The target is the HK97-gp10 family putative phage morphogenesis protein from Bacillota.

Target sequence: MGLNVDFSKLNNKISKLANKANQKNIDKALDKGDIVLKRAMRNEVPKDTGELKRSIGEINRKGKGTKRTSTVGINSDDREVIERGYYQEHGTKRISGKKWMKRASKNSKDKVLEVMAKSLKEDMKDS

Starting minibinder: QLLKDITLDVAALAPNAGPRPPIAIRFYSDPPGAEDEEPKLETSEAEIAEDALRERRLERALVAQ

Folding the sequences together gives this model.
């Protein structure tokens, strides 16, 4: 006995989402997900270098129509800042990595999904 | 470089879309000095499977009103 979802009811709600979804609604949901993810990353980043924490942000956003991807990371032109973040995540041969990005992702996944779903659900109410 | 991609794919909610998730989070890394190479996907197959289950729960939440 798996999930007990009425398929006709689910199909109707999905069709409403697809009909109401546009780039603005998708981008609003992604913005809310990005806020949660950025906050989690800033909480986990090693704080020895405030530059790294300050650099965390959206790097780009791609896609059209009903499918969009937001990329969050170390948004800096300074190679030293980017390299420091990378090696603090993965470590070197002599130093164990702190895996701060992996922890941020793990700690925020449920909340990211929750805020994005809530955003889409609220947009559906307007119809 | 360390990258988190959040993808929202509303078409994945359609009944005939197959098993792909409507919201996907993927972690990539791009070692310094390897700018010509594709970023390495750090999200494991197990994590992808867990995410798919989370996204089925998302689908239920969208229909529950």
């Amino acid at each position: 006995m798996g999930l007990n979802v009425d398929f006709s009811k689910l199909n109707n709600k999905i069709s409403k989402l697809a009909n109401k979804a546009n780039q603005k609604n998708i981008d609003k949901a992604l913005d809310k997900g990005d806020i949660v993810l950025k906050r989690a990353m800033r909480n986990e980043v090693p704080k020895d270098t405030g530059e790294l924490k300050r650099s965390i942000g959206e790097i780009n956003r791609k896609g059209k129509g009903t499918k969009r991807t937001s990329t969050v990371g170390i948004n800096s032109d300074d190679r030293e800042v980017i390299e420091r973040g990378y090696y603090q995540e993965h470590g070197t041969k002599r130093i164990s990595g702190k895996k701060w990005m992996k922890r941020a992702s793990k700690n925020s996944k449920d909340k990211v999904l929750e805020v994005m779903a809530k955003s889409l659900k609220e947009d559906m109410k307007d119809s | 470089q360390l990258l988190k991609d959040i993808t929202l794919d509303v078409a994945a909610l359609a009944p005939n879309a197959g098993p792909r998730p409507p919201i996907a989070i993927r972690f990539y890394s791009d070692p310094p000095g390897a700018e010509d190479e594709e970023p390495k996907l750090e999200t494991s197959e197990a994590e992808i499977a867990e995410d798919a289950l989370r996204e089925r729960r998302l689908e239920r939440a969208l229909v529950a009103q």

Nothing here is measured in a lab: the structures are predictions, and each effect is a computed judgement of the interface.

Our first mutant of the binder is Leu3→Met + Leu8→Phe, and the predicted effect is strongly negative. In the parent, our best design so far, Leu3 rests on target Thr71 and Leu8 sits among target Ile26, Leu30, Met116 and Leu120. The mutant cannot be placed reliably, so we can only suspect that the ring overfills that pocket.

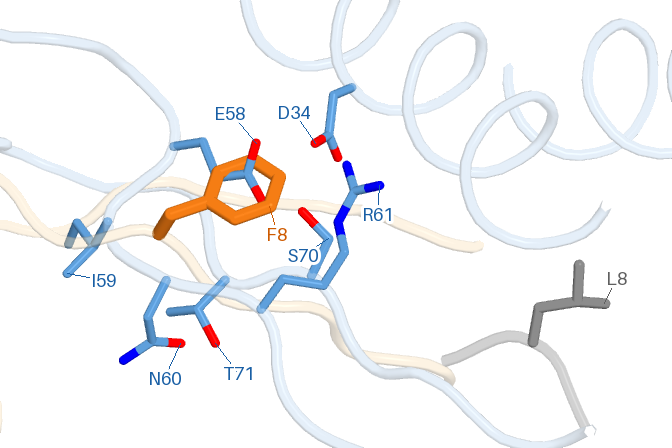
Leu8→Phe overlaid on the parent's pose, with target Ile59, Ser70 and Thr71; the old side chain is gray, the new orange and the target's residues blue. Dashes in these pictures mark polar contacts in a single prediction; a bond that most other predictions lack is treated as absent in the text.

Leu2→Gly + Arg60→Lys is heavily disfavored by the calculation. Binder Arg60 has no lasting partner, whereas Leu2, on the first strand, nestles against target Tyr86, Glu89, Trp100 and Met101. The new binding mode is uncertain, but losing that leucine is the likelier cause.

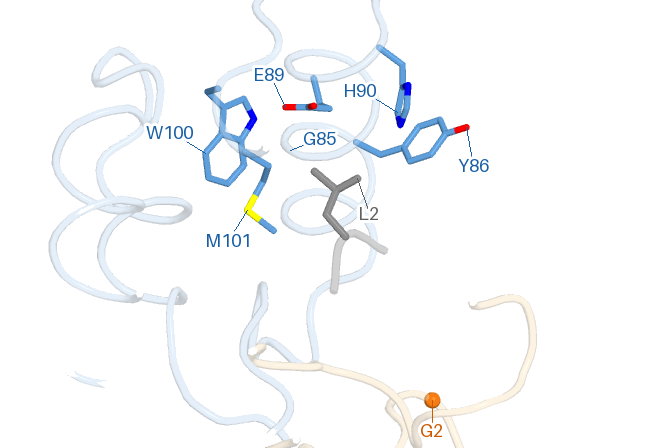
Leu2→Gly overlaid on the parent's pose, with target Tyr86, Trp100 and Met101.

For Asp9→Glu + Val10→Trp, the predicted effect is sharply negative. Binder Asp9 ends the strand against target Lys67, and Val10 tucks against target Leu17, Ala21 and Ile26. Tryptophan may be too bulky here, though there is no dependable complex to inspect.

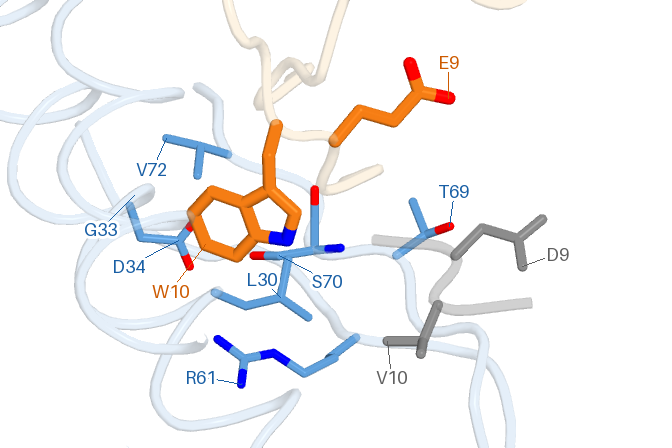
Asp9→Glu + Val10→Trp overlaid on the parent's pose, with target Leu30, Arg61 and Thr69.

The calculation strongly disfavors Leu8→Tyr + Asp30→Glu. Again the binder's placement is unresolved. Its Asp30 only grazes target Tyr86, so suspicion falls on position 8, where another aromatic ring replaces leucine.

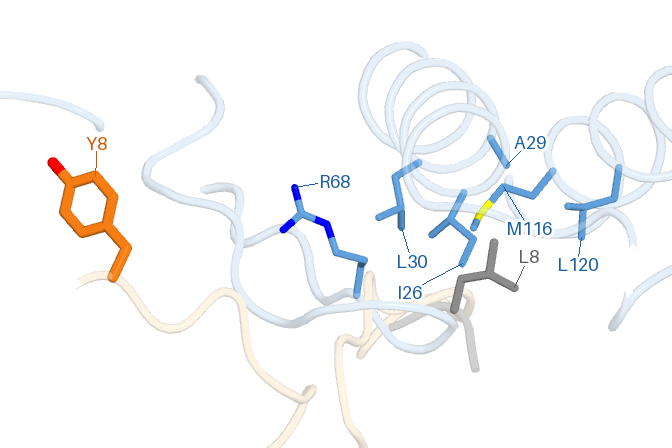
Leu8→Tyr overlaid on the parent's pose, with target Ile26, Leu30, Met116 and Leu120.

Now take Leu3→Phe + Glu55→Phe: the predicted effect is strongly positive, and this becomes the parent. Phe3 lies on target Thr71, as leucine did. On the binder's helix, Glu55 reached only target Leu113, while Phe55 also covers Met116 and Ala117. Trading a charge for a ring on this nonpolar surface plausibly helps, although the edits are not tested separately.

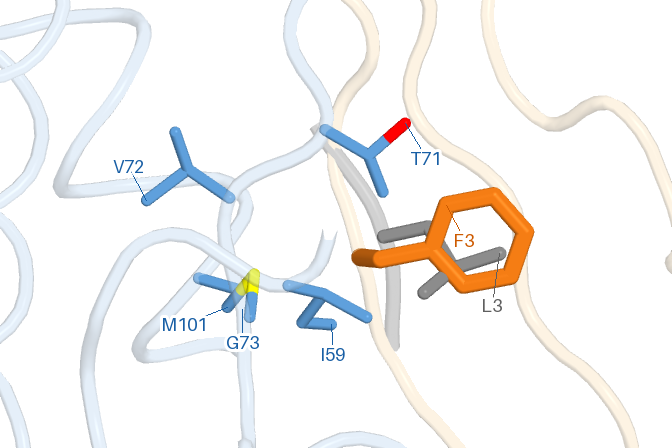
Leu3→Phe, with target Ile59, Thr71 and Val72.

Lys4→Val + Asp30→Arg is favored by the calculation, and both edits carry forward. Val4 gives up lysine's hydrogen bonds to target Met101 and Ser105, but still packs against target Leu37, Met41 and Met101 and pairs with the Val72 backbone. Valine suits strands and may spare this greasy site a charge. Binder Arg30 still just brushes target Tyr86, and its share is unknown.

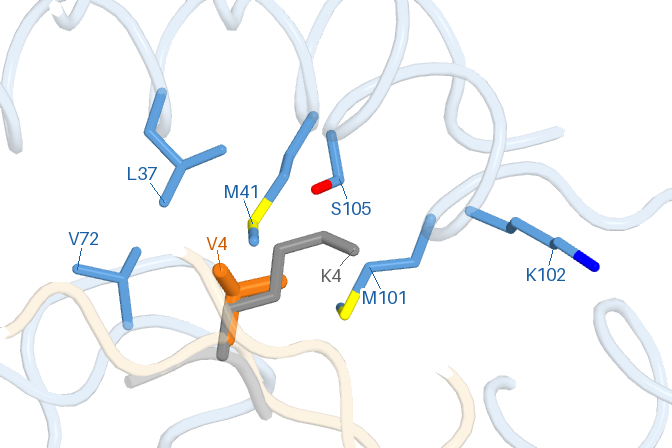
Lys4→Val, with target Leu37, Met41, Met101 and Ser105.

With Phe27→Asn + Glu59→Phe, the predicted effect is positive, giving us a new parent. On the second strand, Asn27 exchanges packing against target Glu89, Met101 and Lys102 for a hydrogen bond to target Ser105. On the helix, Glu59 had no regular partner, while Phe59 reaches target Ile14, Leu17, Ala117, Leu120 and Lys121. Bridging two target helices is an attractive explanation, but either edit could contribute.

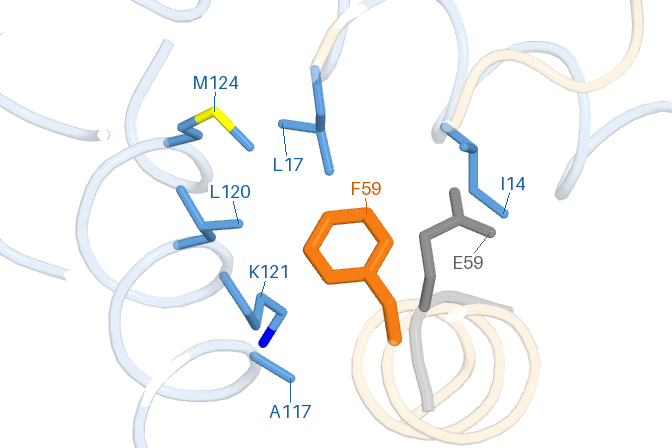
Glu59→Phe, with target Ile14, Leu17, Ala117 and Leu120.

Asp9→Gln + Ile25→Val comes out neutral, so the parent stays. Gln9 still leans on target Lys67, suggesting the charge is dispensable. The shorter Val25 keeps target Lys109 and lets go of Val112 at no apparent cost.

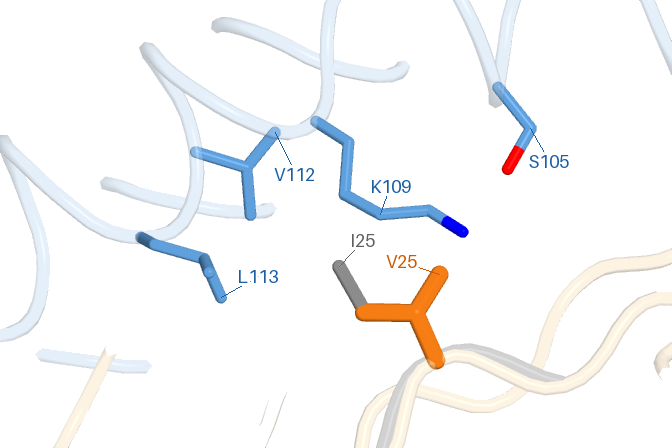
Ile25→Val, with target Lys109 and Val112.

The calculation is indifferent to Gln1→Gly + Val63→Leu, and we keep the parent. Gly1 loses a hydrogen bond to the target's Ile74 backbone. Near the end of the helix, Leu63 retains target Leu10 and Ile14, leaves Leu17, and picks up Lys121 and a backbone hydrogen bond to Lys13. Both ends of the binder seem forgiving.

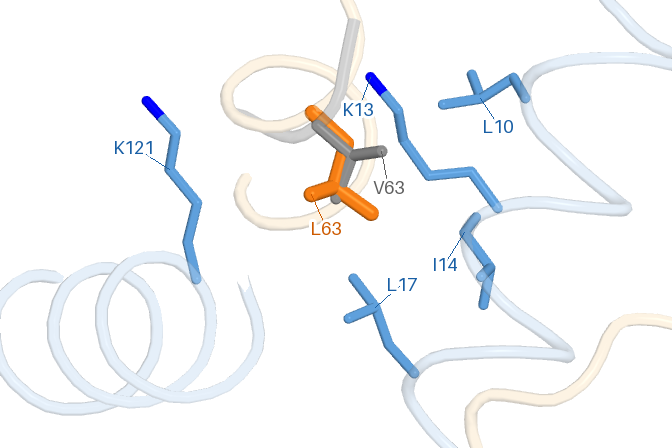
Val63→Leu, with target Leu10, Lys13, Ile14 and Lys121.

Asp5→Glu + Phe55→Tyr has a negative predicted effect. Glu5 swaps a hydrogen bond to target Thr71 for a salt bridge to target Lys62. Tyr55 touches target Lys109 and Leu113 but abandons Met116, Ala117 and Leu120. Its hydroxyl is probably unwelcome on that nonpolar patch, though Glu5 may share the blame.

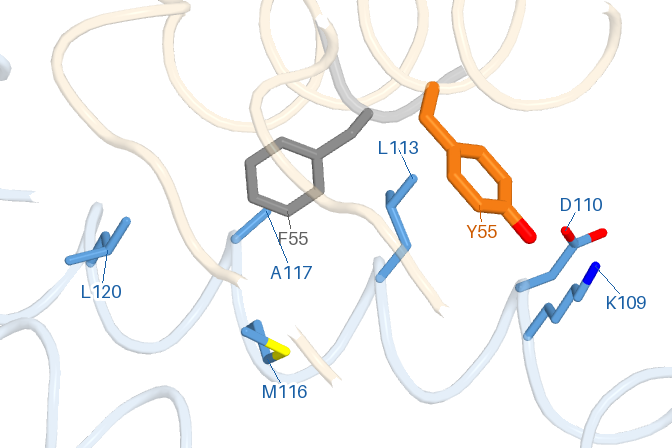
Phe55→Tyr, with target Lys109, Leu113, Met116 and Leu120.

Next, Leu2→Tyr + Arg54→Tyr is disfavored by the calculation. Tyr2 reaches target His90, losing target Tyr86, Trp100 and the backbone pairing with Ile74, as though the ring does not fit. On the helix, Tyr54 replaces a salt bridge to target Asp110 with packing and a hydrogen bond to target Glu114. Either exchange could be costly.

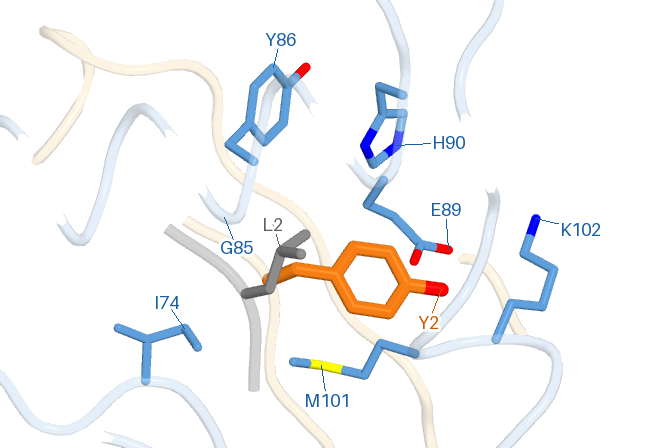
Leu2→Tyr, with target Ile74, Tyr86, His90 and Met101.

Leu2→Val + Arg60→Val leaves the prediction essentially unchanged and is not kept. Val2 also loses the pairing with target Ile74, but holds target Tyr86, Glu89 and Met101, so a smaller aliphatic group apparently suffices. Val60 drops arginine's hydrogen bond to target Asn11 and only skims target Leu10 and Ile14.

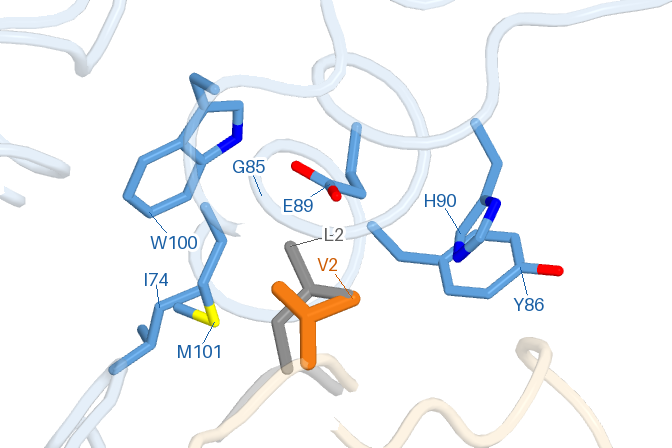
Leu2→Val, with target Ile74, Tyr86, Glu89 and Met101.

For Ile23→Met + Arg54→Lys, the predicted effect is negligible, and the parent stands. On the second strand, Met23 keeps target Leu113 but not Met116. Lys54 preserves the salt bridge to target Asp110, which suggests that either positive side chain will serve.

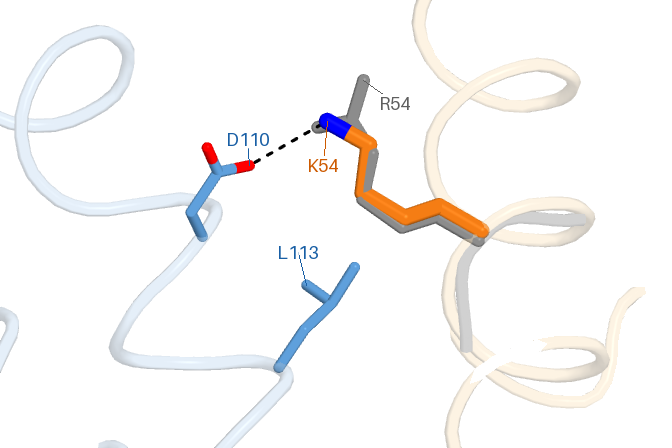
Arg54→Lys, with target Asp110 and Leu113.

The calculation disfavors Leu2→Tyr + Val4→Ser. Tyr2 again loses target Ile74 and Trp100. Ser4 maintains the backbone bond to target Val72 but, being small and polar, no longer packs against target Leu37, Met41 or Met101. Two neighboring hydrophobic anchors are disturbed, and we cannot divide the cost between them.

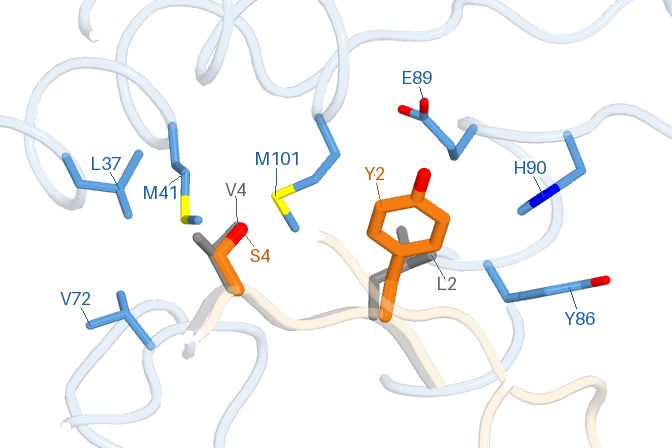
Leu2→Tyr + Val4→Ser, with target Leu37, Met41, Tyr86 and Met101.

Gln1→Ala + Leu62→Phe is neither favored nor disfavored, so it is set aside. Ala1 gives up the hydrogen bond to target Ile74. Phe62 adds target Glu114 and Lys121 to leucine's partners, Ala117 and Lys118. The additions are charged residues, which may offer a ring little burial.

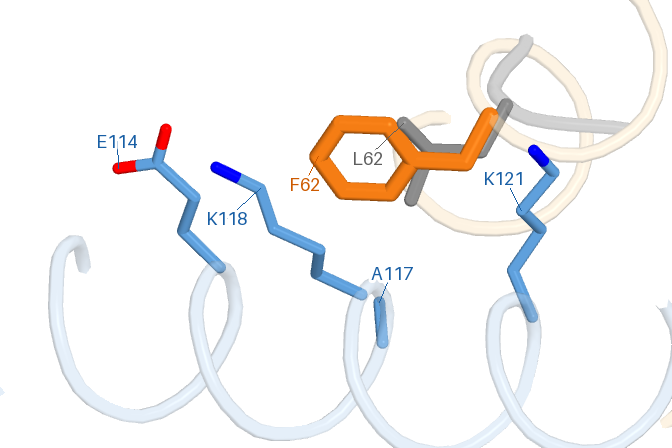
Leu62→Phe, with target Glu114, Ala117, Lys118 and Lys121.

With Asp5→Thr + Val10→Ala, the prediction holds level and the parent remains. Thr5 lies against target Thr69 and Thr71 without aspartate's hydrogen bond. Ala10 sheds valine's packing on target Ala18, Ala21, Ile26 and Leu120, yet keeps the backbone bond to target Thr66. Recalling the tryptophan mutant, we might infer that avoiding bulk matters more here than filling space.

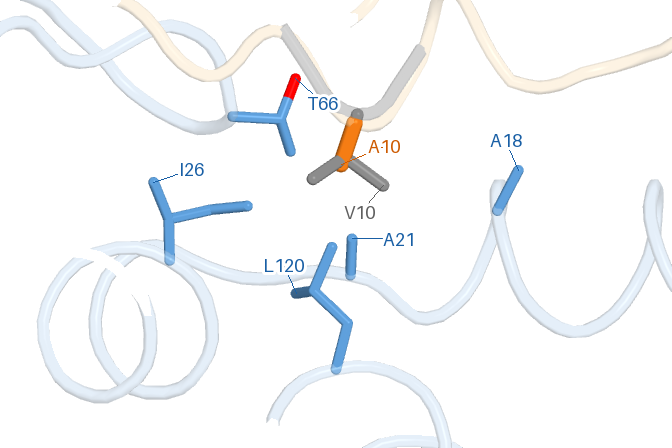
Val10→Ala, with target Ala18, Ala21, Ile26 and Thr66.

The predicted effect of Ile25→Glu + Glu47→Tyr is strongly negative. In the parent, Ile25 packs against target Lys109 and Val112, while Glu47 on the helix forms a salt bridge with that same lysine. Neither replacement engages the target consistently. Since valine is tolerated at position 25, the new charge, the lost bridge or both may be responsible.

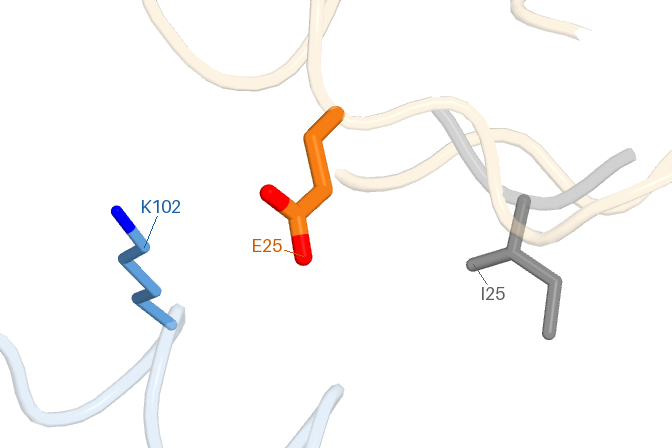
Ile25→Glu, with the parent overlaid on the mutant's pose and target Lys102 drawn.

The best-ranked design, strongly favored over the start by the calculation, carries Leu3→Phe + Lys4→Val + Phe27→Asn + Asp30→Arg + Glu55→Phe + Glu59→Phe.

Its sequence: QLFVDITLDVAALAPNAGPRPPIAIRNYSRPPGAEDEEPKLETSEAEIAEDALRFRRLFRALVAQ

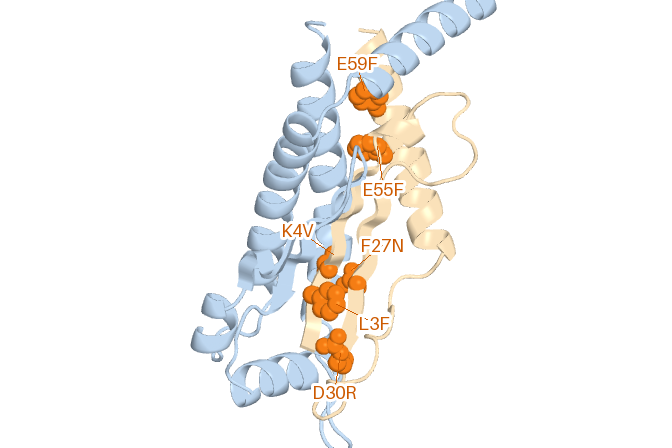
The final complex, target pale blue and binder pale orange, with side chains that differ from the start as orange spheres.

So what does this target want? The predictions favor a binder strand paired with the target backbone from Thr66 to Ile74, presenting aliphatic side chains: leucine or valine at position 2, valine at 4, leucine at 8, and isoleucine at 6, which is never varied. On the binder's helix, they favor phenylalanines at 55 and 59, against the nonpolar surface around target Ile14, Leu17, Leu113, Ala117 and Leu120. The favored design also keeps a branched hydrophobe at 25, acids at 47 and 51 facing target Lys109, and a positive charge at 54 facing target Asp110.

The predictions argue against glycine or tyrosine at binder position 2, serine at 4, aromatic rings at 8, tryptophan at 10, glutamate at 25 and tyrosine at 47 or 55, while positions 1, 62 and 63 look permissive. Every mutant pairs two edits, so each single-position preference remains an inference.